How can a binder grip a surface where greasy side chains lie among charges of both signs? The target, a MADF domain-containing protein from hard ticks (Ixodidae), poses this problem with a hydrophobic helical patch flanked by arginine and aspartates. The binder is a nanobody, and both chains are numbered sequentially, not by an antibody scheme. Every structure here is modelled, and each mutant's effect is inferred from its predicted interface, not measured.

Target: MEAFLETVRGYPCLYDKSNIDFKDKDLRAIRWHMIGQQFGMTGEQAAGKFKNFRDRWLKVALEKKKAYKSGAPGKEGKAKSEWTYYYILDSFLRKTPYYAEK

Starting nanobody, the first running best: QVQLQESGGGLVQPGGSLRLSCAASGSIISGANIGWYRQAPGKQREPVAISLSDGYLFYAEPVKGRFTISRDNAQNKVYLQMNSLKPEDTAVYYCWLSDSRRGIKSWGQGTQVTVSS

The two are predicted to dock like this:
């Protein structure tokens, strides 16, 4: 699973709205087909799998932001972040429009 | 505007070979994503073989090992060599080009490939 997320990280057109190729639906579909082939799934399945990871990452990230702002002691740093993939996704999704502090 | 013209389609027996050609005019293919889609009757258009601008070659699973995409940047053409053709390869084959940096996206008009006895 880490290898899948690292592969997606290499193609910003799949997740970064500021990427020049982000609006090219045909190119993005080809990249998803390519990744799907590498991981034994269809391109649609690969895209859906990543969407689920990104959505869960966003939910966790927003919960951590709320806990930090409320001043609740230790919530951000405690073992509550049991989700294995949070930090790998955060390493490349935090600066995208999904999380922007606005 | 880029125009794409396919050629090389036709009728061929199962097990046979065809070579499709796509000539581009109005822009160079160097640095662009370029390749081939196909659409069989009653089906959605699907990618077949794509030469991506970063050097990656994509092949759809049904055609791996049988089809080979290649470029000729000097003549501004892309080719699809189709070997070991099967009836399920019967479709209209379309050339496709995309280059976001130059704001270019184009489809050819298509060439019919029919694999039948």
């Amino acid at each position: 699973m880490e290898a899948f997320l690292e592969t997606v990280r290499g193609y910003p057109c799949l997740y970064d709205k500021s990427n020049i190729d982000f609006k090219d639906k045909d190119l993005r579909a080809i990249r998803w087909h390519m990744i799907g082939q590498q991981f034994g799934m269809t391109g649609e399945q690969a895209a859906g799998k990543f969407k689920n990871f990104r959505d869960r990452w966003l939910k966790v990230a927003l919960e951590k932001k709320k806990a930090y702002k409320s001043g609740a002691p230790g919530k951000e740093g405690k073992a509550k972040s049991e989700w294995t993939y949070y930090y790998i996704l955060d390493s490349f999704l935090r600066k995208t429009p999904y999380y922007a502090e606005k | 505007q880029v125009q794409l013209q396919e050629s090389g389609g036709g009728l061929v027996q199962p097990g046979g070979s065809l070579r499709l050609s796509c000539a581009a005019s109005g822009s160079i293919i160097s640095g662009a994503n370029i390749g081939w889609y196909r659409q069989a009757p009653g089906k959605q258009r699907e990618p077949v073989a794509i030469s991506l601008s970063d050097g990656y070659l994509f092949y759809a699973e049904p055609v791996k090992g049988r089809f080979t995409i290649s470029r000729d940047n000097a003549q501004n053409k892309v080719y699809l060599q189709m070997n070991s053709l099967k009836p399920e390869d019967t479709a209209v084959y379309y050339c496709w080009l995309s280059d976001s940096r130059r704001g270019i996206k184009s489809w050819g008009q298509g060439t019919q490939v029919t694999v039948s006895s």

Mutations always belong to the binder, and each mutant is built on and compared with the running best.

Problem. In CDR3, S100 rests against the target's I20 and hydrogen-bonds to its D21, while R101 only grazes I20. What does S100→T + R101→F do?

Solution. The predicted effect is negative, so the starting design stays. The mutant cannot be placed reliably on the target, leaving no contacts to show which mutation is responsible.

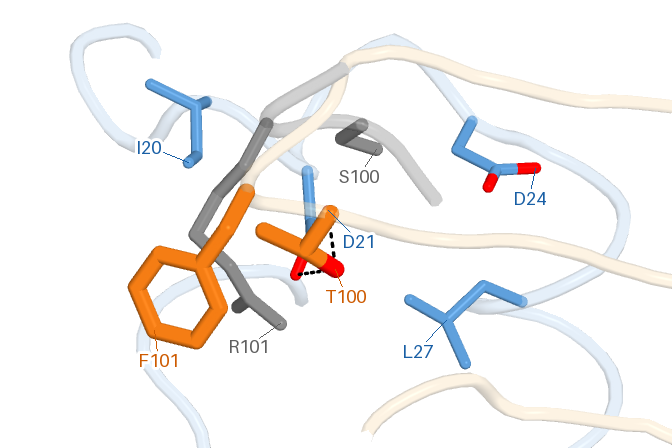
S100→T + R101→F near the target's I20, D21, D24 and L27, with old side chains gray, new ones orange and target residues blue. In every panel, a dashed line is a polar contact in that particular model; only those that persist from model to model count as bonds in the text.

Problem. In CDR2, Y56 lies against the target's M34, and F58 against its I30, H33 and Q37. How does Y56→E + F58→W fare?

Solution. It ranks higher and becomes the running best. E56 keeps the M34 contact, adding a salt bridge to the target's R31 and a hydrogen bond to its Y11. W58 covers H33, M34 and Q37 and hydrogen-bonds to Q37. Matching polar partners while still covering the helix probably helps, though neither mutation is tested alone.

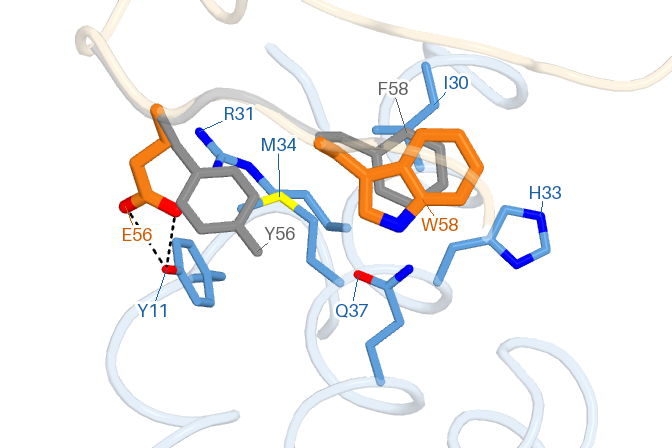
Y56→E + F58→W with the target's Y11, I30, R31, H33, M34 and Q37.

Problem. D54 in CDR2 forms a salt bridge with the target's R31, and R101 skims its I20. What follows from D54→E + R101→Y?

Solution. The mutant ranks lower and is dropped. E54 preserves the salt bridge and Y101 settles against I20, so the contacts do not explain the loss.

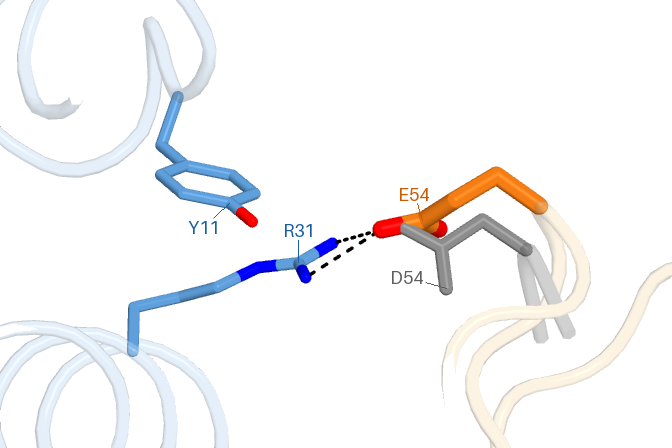
D54→E beside the target's Y11 and R31.

Problem. S100 meets the target's I20 and D21, and K105 in CDR3 now forms salt bridges with its D24 and D26. What is the effect of S100→M + K105→H?

Solution. The predicted effect is positive, and both mutations carry forward. M100 gives up the D21 hydrogen bond but lies along I20 and D24. H105 hydrogen-bonds to D24 and D26 and leans on D26. Close fit with hydrogen bonding may suit this exposed acidic edge as well as a flexible positive charge does.

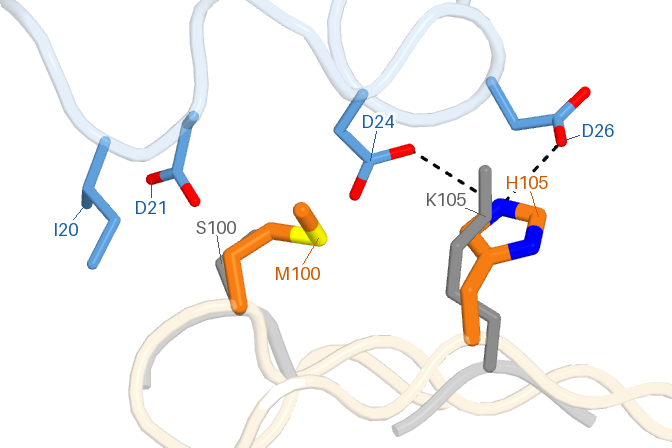
S100→M + K105→H with the target's I20, D21, D24 and D26.

Problem. N33 in CDR1 brushes the target's L27, while W58 spans its I30, H33, M34 and Q37, hydrogen-bonding to the last. Where does N33→I + W58→Y rank?

Solution. Far lower, and it is set aside. I33 makes firmer contact with L27, and Y58 covers the same residues without the hydrogen bond. Elsewhere, the binder's P47 and L52 leave the target's I30, and H105 loses its bond to D24. A new hydrophobic contact may have come at the expense of the surrounding fit.

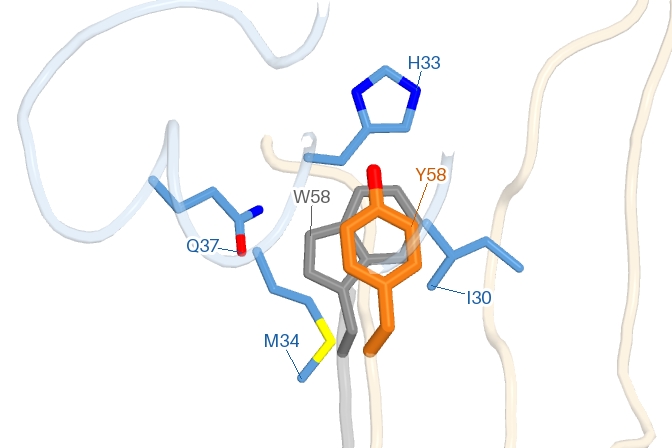
W58→Y against the target's I30, H33, M34 and Q37.

Problem. L52 in CDR2 sits against the target's I30, R31 and M34, and D54 pairs with R31. What happens with L52→F + D54→K?

Solution. The predicted effect is negative, and neither is kept. F52 additionally reaches the target's L27, but K54 finds no stable partner. Replacing a salt bridge with a like charge near R31 is a plausible cause, although the larger ring may also disturb its neighbours.

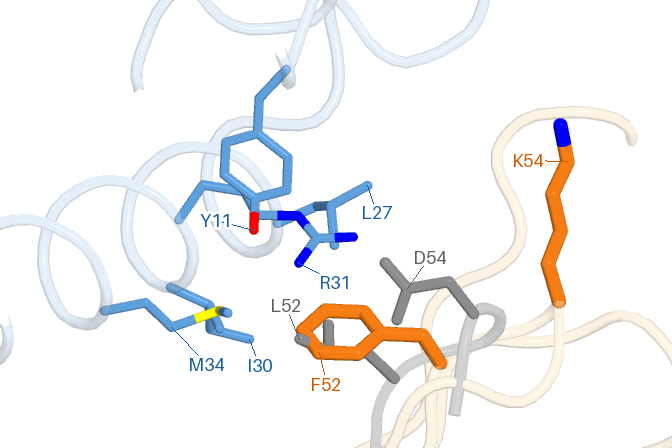
L52→F + D54→K with the target's Y11, L27, I30, R31 and M34.

Problem. L57 in CDR2 has only glancing contact with the target's M34, while W58 covers its I30, H33, M34 and Q37. How does L57→F + W58→Y compare?

Solution. This mutant ranks higher and takes over as the running best. F57 remains peripheral, and Y58 keeps the coverage without the Q37 hydrogen bond. The binder's Y37 and W96 gain contact with the target's I30 as L52 loses it, so repacking may account for the gain. Since W58→Y also accompanied N33→I, that earlier drop now points toward position 33.

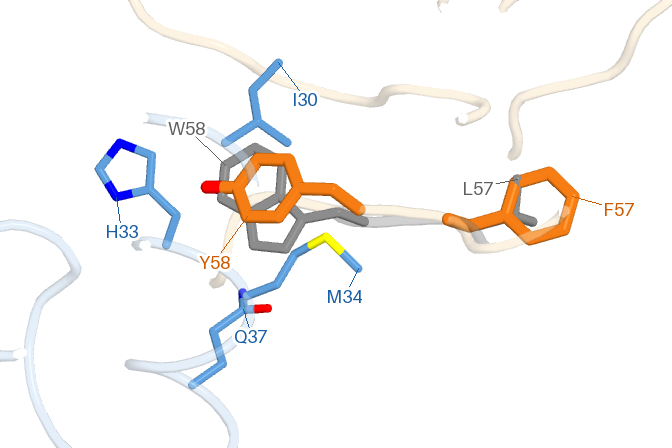
L57→F + W58→Y with the target's I30, H33, M34 and Q37.

Problem. Y58 lies across the target's I30, H33, M34 and Q37, and W96 in CDR3 across its D26, L27 and I30. What comes of Y58→Q + W96→V?

Solution. A large negative effect is predicted, and the running best stands. No dependable binding arrangement emerges. Removing both rings probably strips too much cover from the helix around I30.

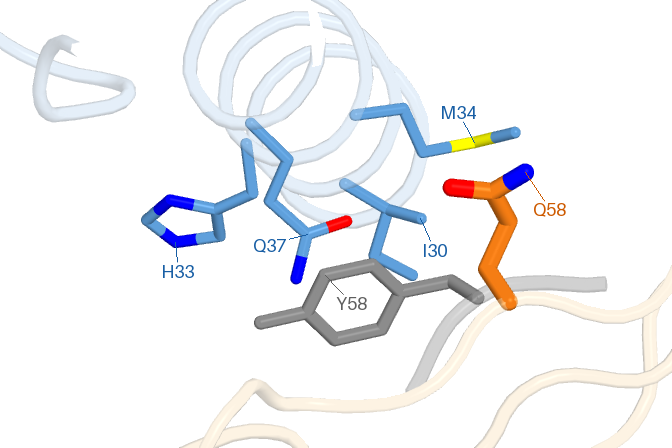
Y58→Q, laid onto the earlier design's pose, with the target's I30, H33, M34 and Q37.

Problem. I50 in CDR2 contacts the target's I30, and F57 grazes its M34. What does I50→P + F57→Y do?

Solution. It ranks far lower and is discarded. P50 still meets I30 and Y57 stays peripheral, but Y58 comes away from I30. Proline lacks a backbone NH and may distort the strand leading into CDR2, though the added hydroxyl at 57 cannot be cleared.

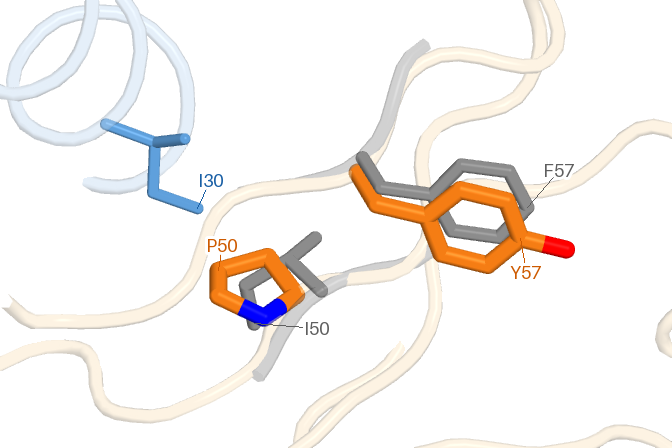
I50→P + F57→Y near the target's I30.

Problem. Y59 in CDR2 has a backbone hydrogen bond with the target's Q37, and H105 bonds to its D24 and D26. How does Y59→R + H105→L fare?

Solution. The predicted effect is negative, so the running best is unchanged. R59 retains the backbone bond, whereas L105 scarcely reaches D24. Leucine cannot hydrogen-bond to carboxylates, making it the likelier cause.

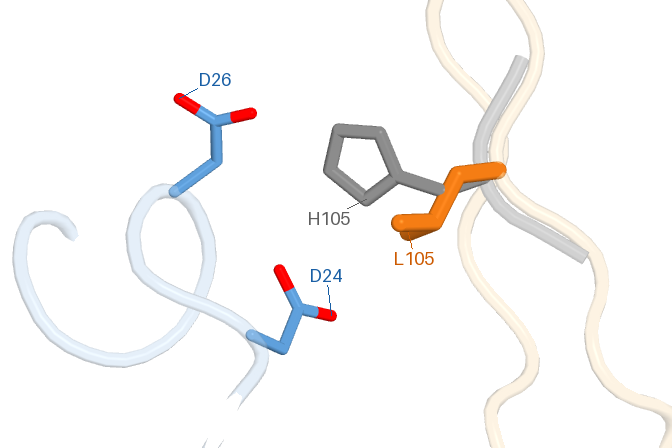
H105→L beside the target's D24 and D26.

Problem. L52 rests on the target's R31 and M34, and D54 bridges to R31. What is the result of L52→P + D54→T?

Solution. The mutant falls far below the running best and is dropped. Its position on the target is uncertain. Proline may reshape CDR2 just as threonine removes a charge partner for R31.

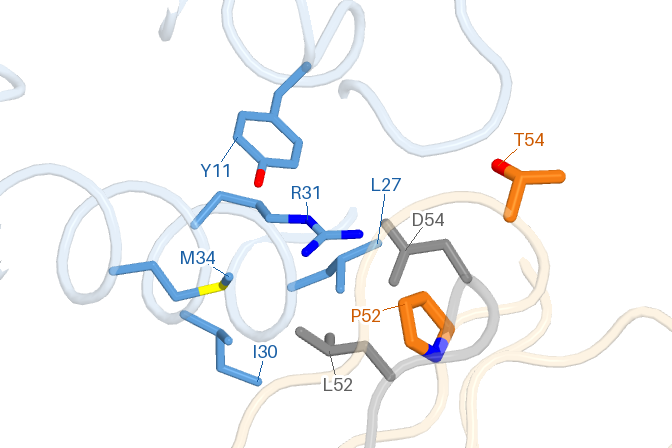
L52→P + D54→T with the target's Y11, L27, I30, R31 and M34.

Problem. I50 touches the target's I30, and W96 its D26, L27 and I30. Where does I50→F + W96→I rank?

Solution. Lower, and it is not retained. F50 holds on to I30, but I96 reaches only D26, and H105 loses its bond to D24. Isoleucine is probably too small to replace the broad indole, and a ring at 50 does not appear to compensate.

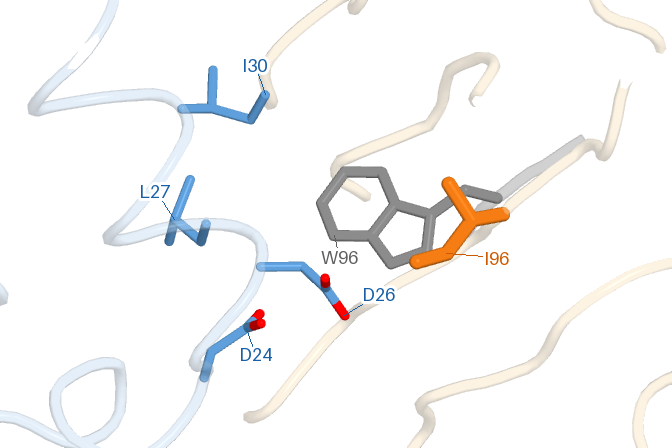
W96→I with the target's D24, D26, L27 and I30.

Problem. N33 lightly contacts the target's L27, and Y58 covers its I30, H33, M34 and Q37. What follows from N33→S + Y58→W?

Solution. The predicted effect is strongly negative, and both are rejected. S33 remains marginal, and W58 restores the Q37 hydrogen bond, so direct contacts explain little. Tryptophan served in earlier running bests, which again casts suspicion on replacing N33, perhaps because it supports the binder's loops.

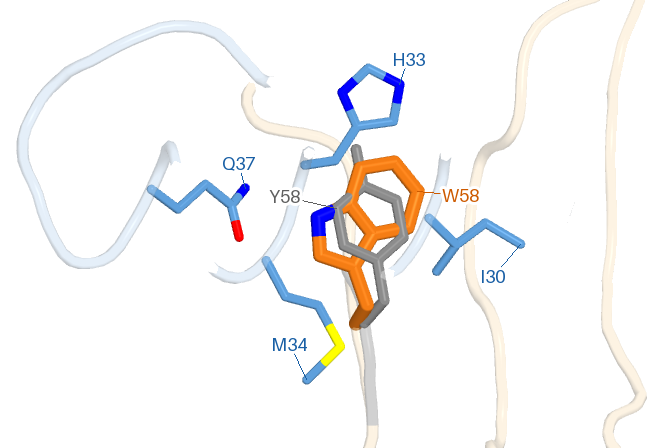
Y58→W against the target's I30, H33, M34 and Q37.

Problem. Y58 spans the target's I30, H33, M34 and Q37, while R101 skims its I20. How does Y58→M + R101→F compare?

Solution. It ranks far lower, leaving the running best in place. The binder shifts: M58 meets I30 and R31, L52 leaves R31 and M34, and D54 loses its salt bridge. F101 still only skims I20. A flat ring at 58 may help fix the orientation, though R101→F has also appeared in another lower-ranked mutant.

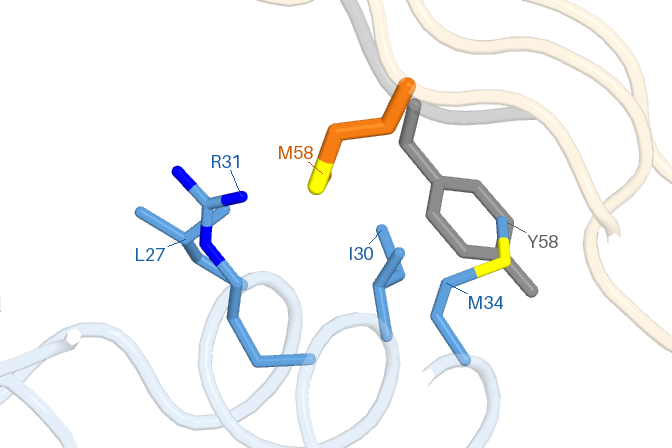
Y58→M with the target's L27, I30, R31 and M34, the old binder laid onto the new pose.

Problem. N33 brushes the target's L27, and E56 engages its Y11, R31 and M34. What does N33→L + E56→F do?

Solution. The predicted effect is large and negative, so neither carries forward. No reliable pose is found. Phenylalanine cannot make glutamate's polar bonds, but the starting design docked with aromatic Y56, so losing N33 may well contribute.

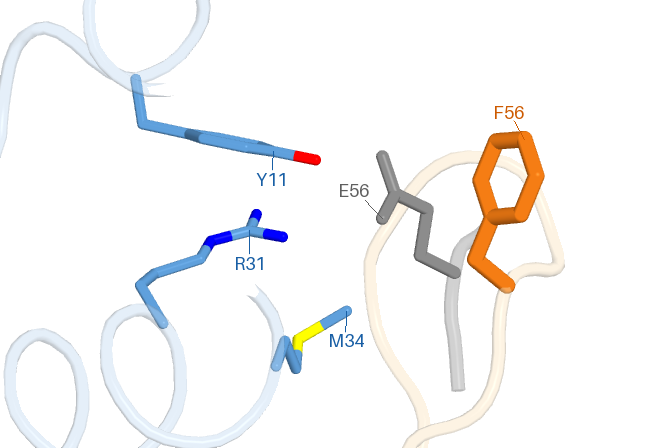
E56→F, laid onto the earlier design's pose, with the target's Y11, R31 and M34.

Problem. Y58 covers the target's I30, H33, M34 and Q37, and S98 in CDR3 hydrogen-bonds to its D24. What happens with Y58→K + S98→N?

Solution. The mutant ranks far lower and is discarded. It has no well-defined placement. Lysine probably suits this partly hydrophobic face poorly, and asparagine may not fit where serine does.

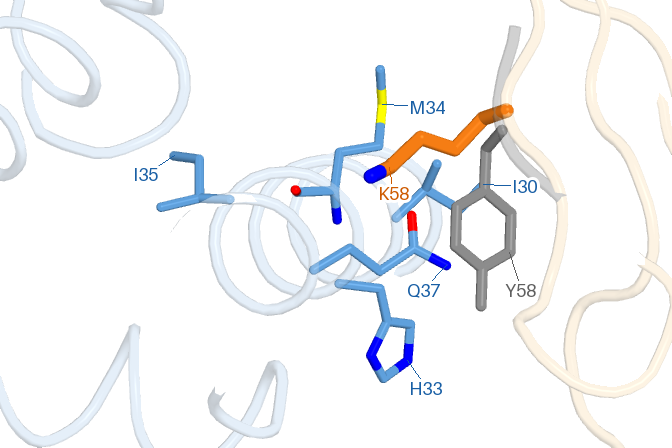
Y58→K, laid onto the earlier design's pose, with the target's I30, H33, M34, I35 and Q37.

The best design overall carries Y56→E + L57→F + F58→Y + S100→M + K105→H. It ranks far higher than the start, and its interface is predicted with confidence.

Final nanobody: QVQLQESGGGLVQPGGSLRLSCAASGSIISGANIGWYRQAPGKQREPVAISLSDGEFYYAEPVKGRFTISRDNAQNKVYLQMNSLKPEDTAVYYCWLSDMRRGIHSWGQGTQVTVSS

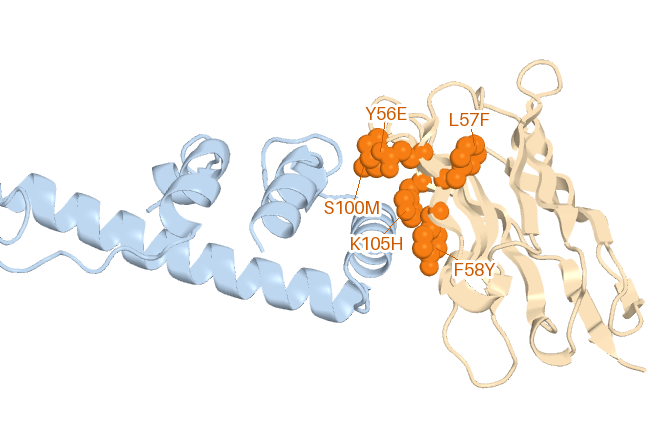
The final complex, with the target pale blue, the binder pale orange and side chains that differ from the start as orange spheres.

The predictions favor a binder that covers the target's I30 and M34 and supplies polar partners around them. An aromatic ring at 58 and tryptophan at 96 carry the helical face, supported by Y37, P47, I50 and L52. Acidic D54 and E56 meet the target's R31, while Y59 and E61 hydrogen-bond to its Q37. At the acidic edge, S98 and H105 bond to the target's aspartates, and M100 lies along its I20, K23 and D24.

The same predictions argue against non-aromatic residues at 58, smaller ones at 96, proline at 50 or 52, losing the acid at 54, and leucine at 105. Replacing N33, or making R101 aromatic, always accompanies a lower rank despite their slight contacts. Because all mutations come in pairs, these single-position preferences remain inferences.